Designing an antibody Fv against a TNase-like domain-containing protein

The target is a TNase-like domain-containing protein from Gammaproteobacteria, or possibly one domain of it. The site is a largely helical surface where acidic side chains lie among aromatic and other nonpolar ones.

Target sequence: MKIFKIAILSSILISTIGTAQAENDFNFGTRLLKMSVLNVHGETFRNVEVMLKIDGTYQIISAEAPVQLDNPVCDIDRETARQDALADAREDWGSDYSMVQYVLNKDMDAYDDICAMEKSAVYLEVLNEASSDWYPDFSMVKYSLEKDLEAYKDVQ

Starting Fv sequence, VH and VL: VH: EVQLVQSGAEVKKPGASVKVSCKASGYNIDDAIIHWVRQAPGQGLEWIGYIAPVFGKTTYRRKFQGRVTMTADTSTSTVYMELSSLRSEDTAVYYCARRGRGGSWLDYWGQGTLVTVSS VL: DVQVTQSPSSLSASVGDRVTITCRSSQSIKKENGKDGLSWYLHKPGKAPQLLIYEASTRASGVPDRFSGSGSGTDFTLTISSLQPEDFATYYCQQMYRRPFTFGQGTKVEIK

Backbone model:
């Protein structure tokens, strides 16, 4: 059975929060774990620090509050996304219209593939990071998304 | 340990081509995105483009379109940059660099390859 | 194209000095996740460039704490709190928010 407290703490605060809850927190566990995502009772918490206690229970010592993540790709209507991808392709290829069209078609195929995927909490978290790096290059957003989802599955 | 090791210096005549190699070790190149950057004598750093090796995606800065080709051999963890129709202003040190995982920075750089273009 | 402009182009300093280099982008380079696509590199002749700071303020692994980055949006600063002999080099900022991923023109830090 898990026992948890939700406290909003910074990572620097581990040593100082040991001071605020000091004697109990200092004596709790042998390991501190940082997790980017934790699902608890159907809610998704981000930037989670967990203390594993000697008795095999765990305590959440910090987390960001549960949030509904926007979909940074699929919440943008397809034609707006296409115009963004077109502008991006034109920046690379200029008046080479056949290459612009080829790149645009690859990007819009990737947009469609991204938006056909199951939209789990981990999908949204990973997609937000991938989109921050690559938007509106949807072929690279999809590539980054798929690689990071596979990495997530491998560490479960 | 992550390393990028580039091929040795080259001297070329105008109009020729050069192919620079960049061999990766200490990580799986399949997950990597490799950028190419050059520095001409007395000049700053200039971004050329990138390759995502397994995906096979390349993107080149517009001024290099039609003259640059980036390829990869994933079996040897090596990427290549070929620059054709060389001019004297292509004289530079060429660097390969890995894009940091999940981000927008270049965390590991090769040692550089001097390409000299002279008559 | 997003341009980044460094100031100064060069400076002379002594060991122990505090050095400040600025980088200004022609438009905001803040990504949707709130992080800036701005990095700082150290470059010495004959050596590979070395990443110092990424995401405007995050120190790369193994970089001494005398190096710090600050700023957001369009205006960014690299600070060396106490210059060491190995810090005489050329420093570059780079944006990787939008292609082409442009570098500043560089700031050469020379011994006084």
């Amino acid at each position: 059975m898990k026992i948890f407290k939700i406290a909003i703490l910074s990572s620097i605060l581990i040593s100082t929060i040991g001071t605020a809850q000091a004697e109990n927190d200092f004596n709790f566990g042998t390991r501190l774990l940082k997790m980017s995502v934790l699902n608890v009772h159907g809610e998704t918490f981000r930037n989670v620090e967990v203390m594993l206690k000697i008795d095999g229970t765990y305590q959440i010592i910090s987390a960001e509050a549960p949030v509904q993540l926007d979909n940074p790709v699929c919440d943008i209507d397809r034609e707006t996304a296409r115009q963004d991808a077109l502008a991006d392709a034109r920046e690379d290829w200029g008046s080479d219209y056949s290459m612009v069209q080829y790149v645009l078609n690859k990007d819009m195929d990737a947009y469609d593939d991204i938006c056909a995927m199951e939209k789990s909490a981990v999908y949204l978290e990973v997609l937000n990071e991938a989109s921050s790096d690559w938007y509106p290059d949807f072929s690279m957003v999809k590539y980054s998304l798929e690689k990071d989802l596979e990495a997530y599955k491998d560490v479960q | 340990e992550v390393q990028l090791v580039q091929s040795g210096a080259e001297v070329k005549k105008p109009g020729a081509s050069v192919k620079v190699s960049c061999k990766a070790s200490g990580y799986n190149i399949d997950d990597a995105i490799i950028h190419w950057v050059r520095q001409a004598p007395g000049q700053g750093l200039e971004w050329i483009g990138y390759i995502a090796p397994v995906f096979g995606k390349t993107t080149y800065r517009r001024k290099f379109q039609g003259r640059v080709t980036m390829t990869a051999d994933t079996s040897t963890s090596t990427v290549y940059m070929e620059l054709s129709s060389l001019r004297s202003e292509d004289t530079a040190v060429y660097y390969c660099a890995r894009r940091g995982r999940g981000g927008s920075w270049l965390d590991y750089w090769g040692q550089g390859t001097l390409v000299t273009v002279s008559s | 194209d997003v341009q980044v402009t460094q100031s100064p182009s060069s400076l002379s300093a002594s060991v122990g000095d505090r050095v400040t280099i600025t980088c200004r982008s022609s438009q905001s380079i803040k990504k949707e996740n709130g992080k800036d696509g701005l990095s700082w590199y150290l470059h010495k002749p004959g050596k590979a460039p070395q990443l110092l700071i990424y995401e405007a303020s995050t120190r790369a692994s193994g970089v001494p704490d005398r190096f710090s980055g600050s700023g957001s949006g369009t205006d960014f600063t690299l600070t060396i709190s106490s210059l060491q002999p190995e810090d005489f080099a050329t420093y570059y900022c780079q944006q990787m928010y939008r292609r082409p991923f442009t570098f500043g023109q560089g700031t050469k830090v020379e011994i006084k």

Every structure and every effect on binding described here is computed, not measured. Numbering runs sequentially along each chain and follows no antibody scheme. Binder residues are marked VH or VL, and all others belong to the target.

In the starting model, VH Ile33 and VH Tyr50 rest against Trp134 and Met140. VH Arg101 forms a salt bridge with Asp148, and VL Arg99 pairs with Asp88, Asp92 and Asp137. Each variant is built on, and compared with, the best design so far, called the parent sequence.

1. How would you characterise the effect of phenylalanine in place of VH Ile33, which contacts Trp134 and Met140, with arginine in place of VH Gly103, whose backbone hydrogen-bonds to Asp133? Unfavourable: predicted binding suffers, and the starting design remains the parent. The variant has no reliable bound model, so contacts cannot explain the loss, and neither substitution can be blamed alone.

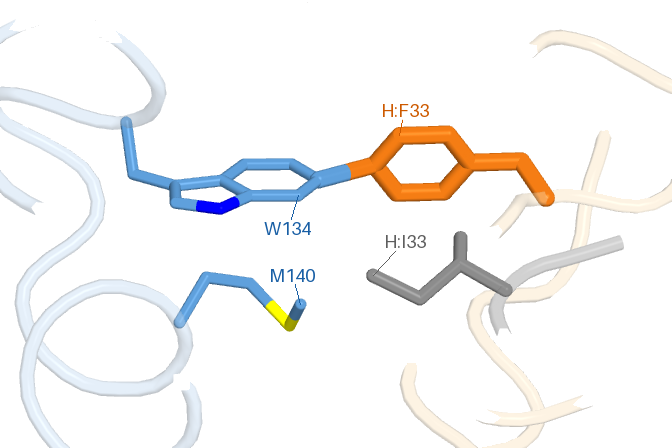
Phenylalanine in place of VH Ile33 near Trp134 and Met140, with the old side chain gray, the new one orange and target residues blue. Each close-up shows one of several predicted models, with close polar atoms joined by dashes; the text counts only contacts that most of the models share.

2. Is binding stronger or weaker when phenylalanine in place of VH Ile33, beside Trp134 and Met140, comes with valine in place of VL Glu32, which only grazes Ser132? Stronger, by prediction, and this becomes the parent sequence. The binder shifts: VH Phe33 lies against Asp133 and Trp134, and VL Val32 meets Pro72 and Ile76. VH Ala52 and VH Phe55 also reach Trp134, while VH Asp31 loses its salt bridge to Lys147. The new nonpolar packing probably outweighs that loss, and removing a negative charge near an acidic surface may help.

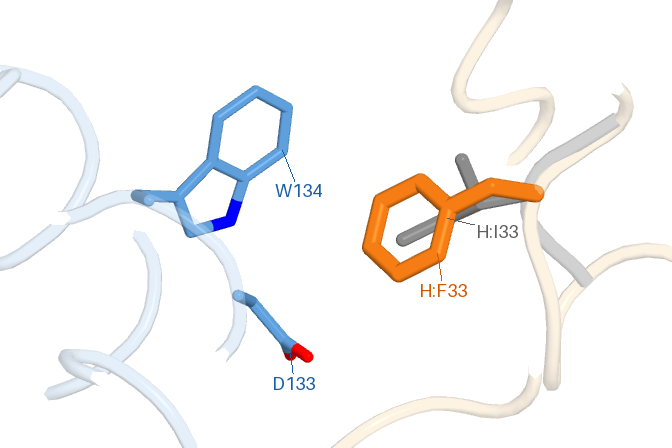
Phenylalanine in place of VH Ile33 near Asp133 and Trp134, with the old binder laid onto the new pose.

3. VH Lys57 now lies across Trp134 and Met140, and VH Arg99 brushes Ser132 and Asp133. With serine in place of the lysine and aspartate in place of the arginine, is the effect on affinity positive, negative or null? Strongly negative in the prediction, with no dependable placement of the binder. Serine may be too short to cover the nonpolar patch, and Asp133 may repel the aspartate.

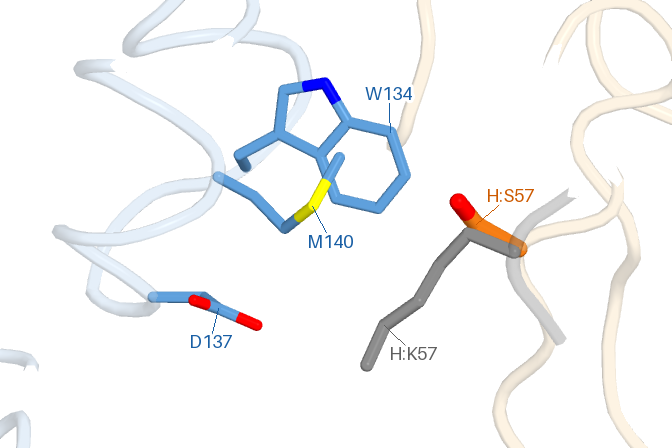
Serine in place of VH Lys57, drawn on the parent's pose with Trp134, Asp137 and Met140.

4. VH Arg101 forms salt bridges with Glu129, Asp133 and Asp148 and hydrogen-bonds to Ser144. Does aspartate in its place, with lysine in place of VH Arg99 at the edge of Ser132 and Asp133, damage the interface? Yes, binding is expected to suffer badly, and no convincing complex emerges. The likelier cause is the charge reversal, which would put a carboxylate among the target's own.

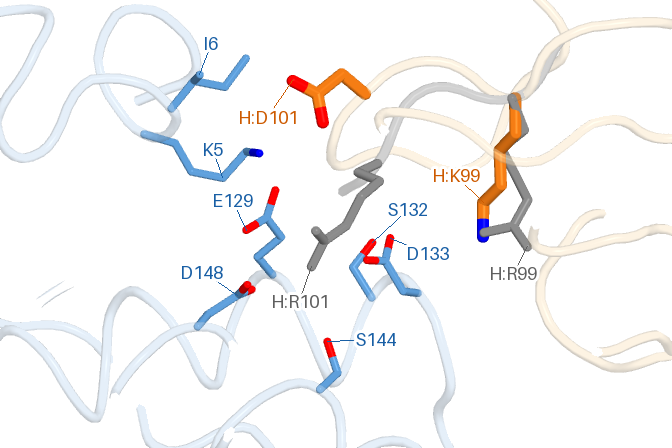
Aspartate in place of VH Arg101 and lysine in place of VH Arg99, on the parent's pose near Glu129, Asp133 and Asp148.

5. In which direction does binding move with lysine in place of VH Arg101, amid those same acids, and methionine in place of VH Phe33, against Asp133 and Trp134? Sharply downward, as computed, leaving the binder's position uncertain. Keeping charge and nonpolar character seems insufficient. Lysine lacks arginine's broad, hydrogen-bonding guanidinium group, methionine lacks a flat ring, and either difference could matter.

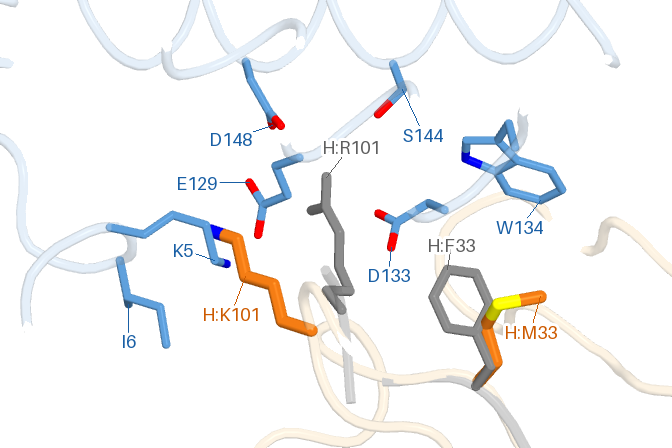
Lysine in place of VH Arg101 and methionine in place of VH Phe33, on the parent's pose near Glu129, Asp133, Trp134 and Asp148.

6. The backbone of VH Gly102 hydrogen-bonds to Ser132 and Asp133, while VL Val32 touches Pro72 and Ile76. Does the binder stick better with leucine in place of the glycine and isoleucine in place of the valine? No, predicted binding is much worse, and the model settles on no clear arrangement. Isoleucine adds just one carbon, so suspicion falls more on leucine, which may crowd a close backbone approach.

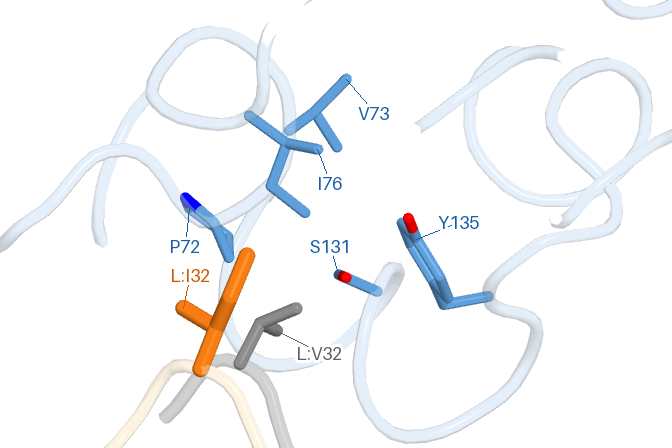
Isoleucine in place of VL Val32, on the parent's pose near Pro72, Ile76 and Tyr135.

7. Neither VH Val54 nor VL Phe101 keeps a consistent contact with the target. What is the effect of leucine in place of the first and tyrosine in place of the second? Favourable: modelled binding improves, and both join the parent sequence. VH Leu54 just reaches Lys147, while VL Tyr101 still makes no lasting contact. Leucine's extra length may help, but so light a touch hardly explains the gain.

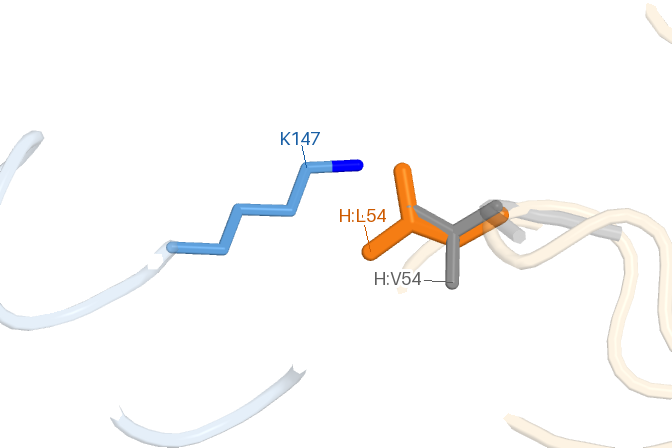
Leucine in place of VH Val54, shown with Lys147.

8. Which word fits binding, stronger or weaker, with lysine in place of VH Phe33, which contacts Asp133 and Trp134, and methionine in place of VH Ala52, also against Trp134? Far weaker, the prediction says, and it offers no trustworthy complex. Losing the ring and enlarging a small neighbour could each disturb the fit around the tryptophan.

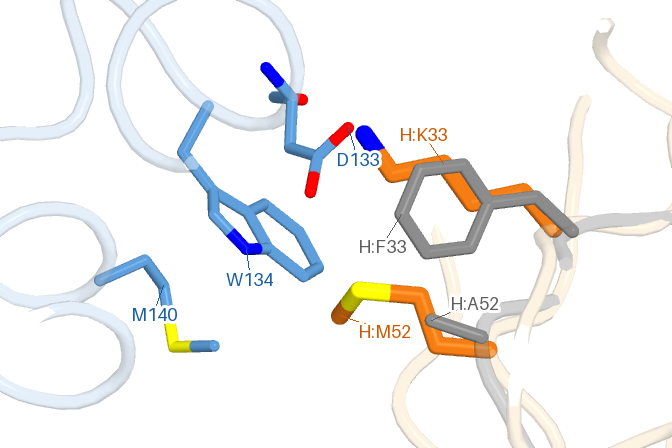
Lysine in place of VH Phe33 and methionine in place of VH Ala52, on the parent's pose near Asp133, Trp134 and Met140.

9. Take valine in place of VH Arg101, the partner of Glu129, Asp133 and Asp148, and lysine in place of VH Gly102, whose backbone bonds to Ser132 and Asp133. Is the change in affinity positive, negative or null? The computed change is large and negative, with no well-defined binding mode. A positive charge next door apparently cannot stand in for the arginine, and losing glycine may also distort the loop.

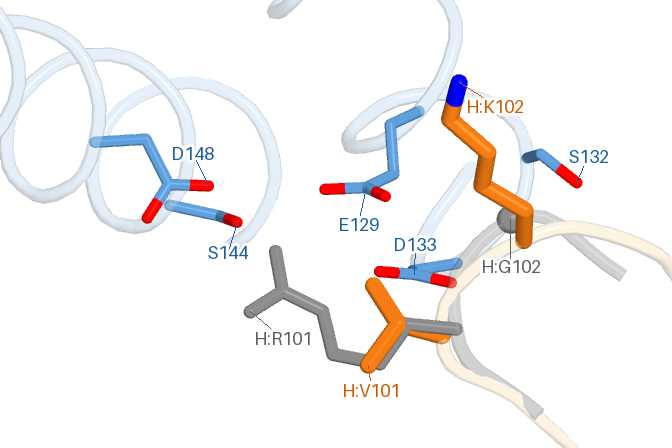
Valine in place of VH Arg101 and lysine in place of VH Gly102, on the parent's pose near Glu129, Ser132, Asp133 and Asp148.

10. Is the interface harmed by histidine in place of both VH Arg99, which skims Ser132 and Asp133, and VH Arg101, which bridges the acidic cluster? Yes, predicted binding suffers severely, and the binder cannot be placed with confidence. Histidine is shorter than arginine and mostly uncharged at neutral pH, so it probably cannot sustain the salt bridges.

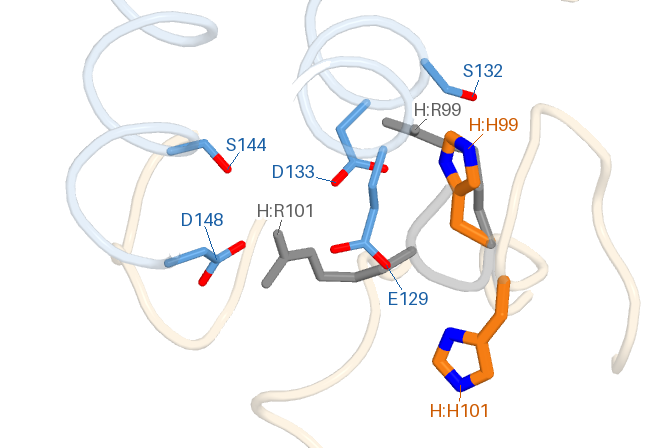
Histidine in place of VH Arg99 and VH Arg101, on the parent's pose near Glu129, Ser132, Asp133 and Asp148.

11. VL Arg98 pairs with Asp84 and leans on Tyr135. Which way is binding pushed by lysine in its place, plus glutamine in place of VH Arg101 among Glu129, Asp133 and Asp148? Steeply downward in the model, which yields no secure pose. Glutamine can hydrogen-bond but brings no charge to offset the acids, a plausible cause, though the VL substitution may contribute.

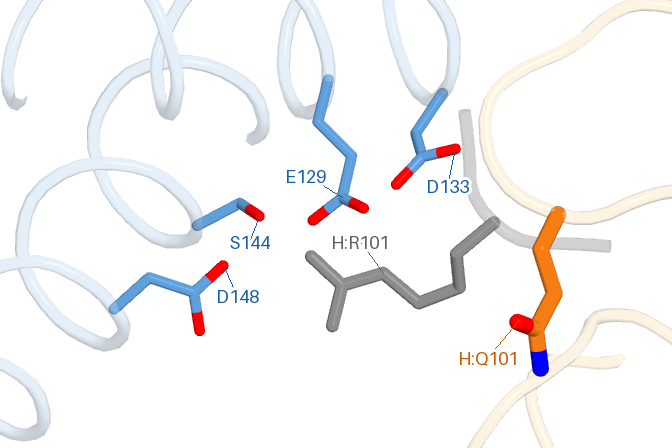
Glutamine in place of VH Arg101, on the parent's pose near Glu129, Asp133, Ser144 and Asp148.

12. Would the binder hold on better with arginine in place of VH Tyr50, which rests on Trp134, and isoleucine in place of VL Val32, which rests on Pro72 and Ile76? No, binding is predicted to worsen. VH Arg50 still touches Trp134 and adds a hydrogen bond to the Asp133 backbone. VL Ile32 keeps Pro72 but trades Ile76 for Asp75, and VH Arg62 loses its hydrogen bond to the Arg90 backbone. The added bond probably fails to repay that loss and the poorer nonpolar matches.

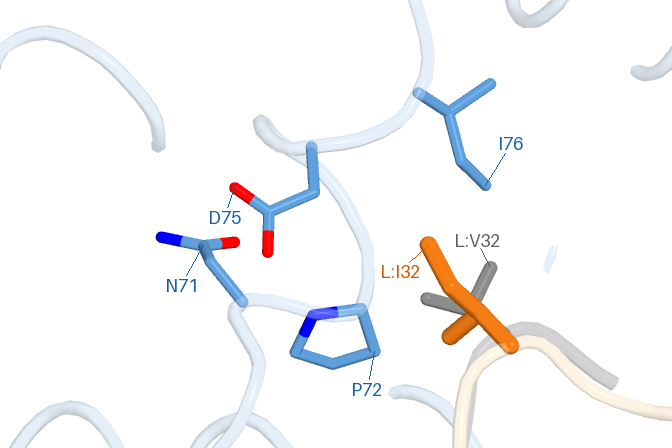
Isoleucine in place of VL Val32, shown with Pro72, Asp75 and Ile76.

13. How would you describe the effect of arginine in place of VH Phe33, beside Asp133 and Trp134, with proline in place of VL Arg98, beside Asp84 and Tyr135? Very unfavourable: computed binding falls far, and no credible complex forms. Proline cannot keep the salt bridge and may reshape its loop, while arginine may fit Trp134 less well than a ring does.

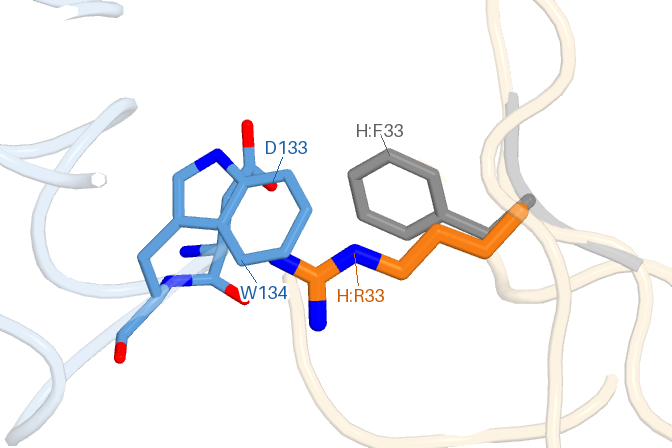
Arginine in place of VH Phe33, on the parent's pose near Asp133 and Trp134.

14. VH Gly56 has no regular target contact, and VH Gly103 now only grazes Ser132 and Asp133. Is binding stronger or weaker with aspartate in place of the former and arginine in place of the latter? Stronger, as modelled, and both enter the parent sequence. Neither new residue gains a contact, but VH Arg99 now forms a salt bridge with Asp133, suggesting an indirect effect on loop shape. The same arginine substitution was part of the first variant's predicted loss, so its value may depend on the surrounding sequence.

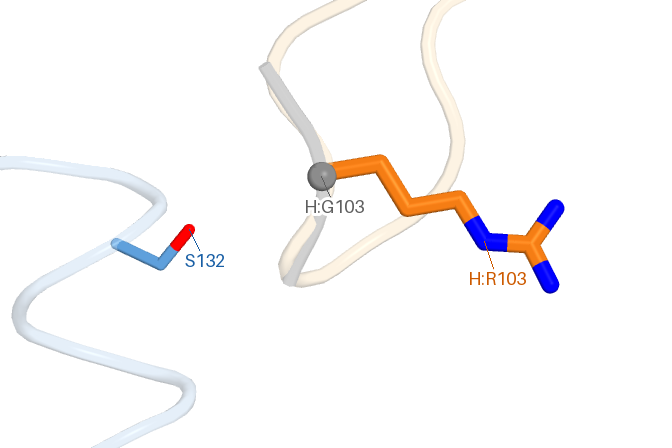
Arginine in place of VH Gly103, shown with Ser132.

15. Consider glutamine in place of VH Phe33, which covers Asp133 and Trp134, and serine in place of VH Arg101, which pairs with Glu129, Asp133 and Asp148. Is the effect on affinity positive, negative or null? Negative, by a wide predicted margin. VH Gln33 scarcely meets Asp133 and Trp134, VH Ser101 offers only hydrogen bonds to Glu129 and Asp133, and VH Arg99 loses its salt bridge. Neutral polar groups seem poor replacements for ring packing and charge pairing.

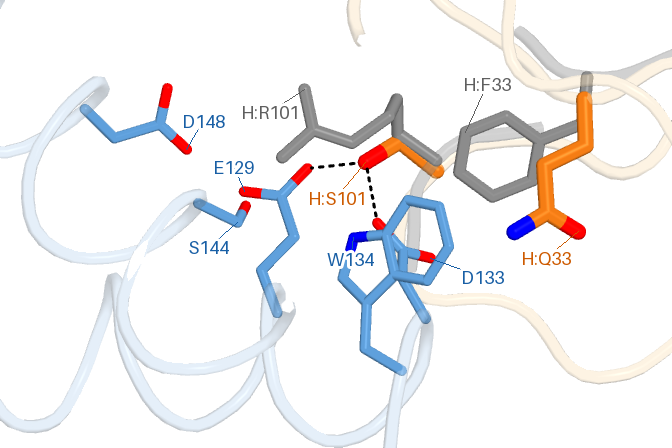
Serine in place of VH Arg101 and glutamine in place of VH Phe33, shown with Glu129, Asp133, Trp134 and Asp148.

16. Does it damage the interface to have arginine in place of both VH Phe33, against Asp133 and Trp134, and VH Leu54, now settled against Lys147? Yes, binding is expected to suffer greatly. VH Arg33 keeps both neighbours and forms a salt bridge and a hydrogen bond with Asp133, while VH Arg54 leaves Lys147 to pair with Asp148. However, VH Arg99 loses its bridge to Asp133. The newcomers may simply compete for acids that already have partners, while giving up nonpolar packing.

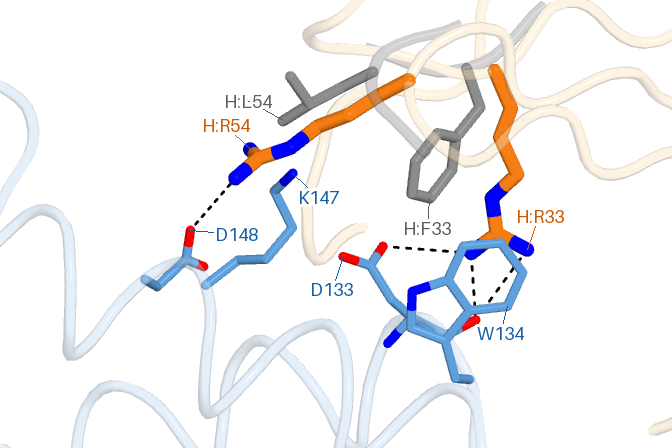
Arginine in place of VH Phe33 and VH Leu54, shown with Asp133, Trp134, Lys147 and Asp148.

17. Where does binding go with arginine in place of VH Gly102, whose backbone bonds to Ser132 and Asp133, and valine in place of VL Arg98, which engages Asp84 and Tyr135? Far downward, by prediction, with no reliable bound structure. Valine cannot pair with Asp84, and a bulky replacement for glycine may push the VH loop away from the target.

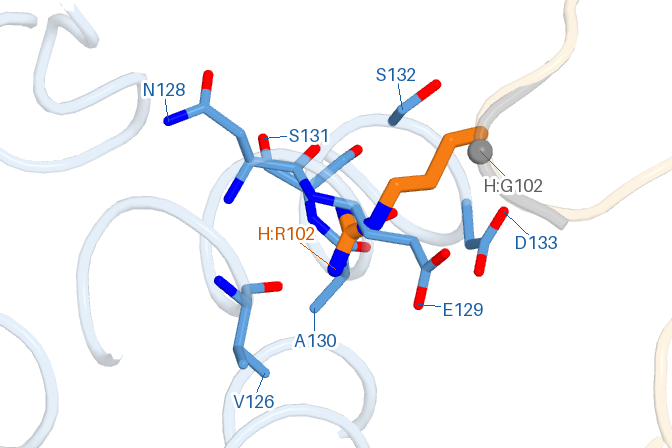
Arginine in place of VH Gly102, on the parent's pose near Glu129, Ser132 and Asp133.

The best design overall is variant 14, which carries VH Phe33, VH Leu54, VH Asp56, VH Arg103, VL Val32 and VL Tyr101. It is predicted to bind far better than the start, with moderate confidence in the modelled interface.

Final Fv sequence: VH: EVQLVQSGAEVKKPGASVKVSCKASGYNIDDAFIHWVRQAPGQGLEWIGYIAPLFDKTTYRRKFQGRVTMTADTSTSTVYMELSSLRSEDTAVYYCARRGRGRSWLDYWGQGTLVTVSS VL: DVQVTQSPSSLSASVGDRVTITCRSSQSIKKVNGKDGLSWYLHKPGKAPQLLIYEASTRASGVPDRFSGSGSGTDFTLTISSLQPEDFATYYCQQMYRRPYTFGQGTKVEIK

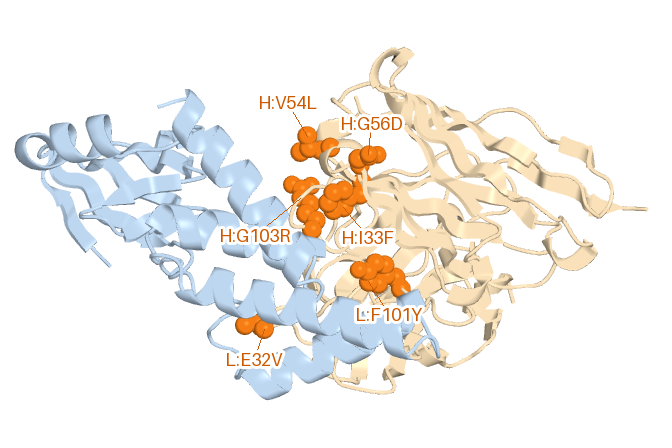
The whole final complex, with the target pale blue, the binder pale orange and the side chains that differ from the start as orange spheres.

Because substitutions come in pairs, the preference at any one position is an inference. The predictions favour an aromatic and nonpolar surround for Trp134 and Met140, made of VH Phe33, VH Tyr50, VH Phe55, the small VH Ala52 and the long side chain of VH Lys57. Aliphatic residues suit the flanks, with VL Val32 against Pro72 and Ile76, and VH Leu54 against Lys147.

For the target's acids, the predictions favour well-placed arginines: VH Arg101 at Glu129, Asp133 and Asp148, VH Arg99 at Asp133, VL Arg98 at Asp84, and VL Arg99 at Asp88 and Asp92. They also favour VH Gly102, whose backbone bonds directly to the target. They argue against replacing VH Arg101, even with lysine, against giving up VH Phe33, VH Gly102 or VL Arg98, and against trading packing residues for more positive charge merely because the site is acidic.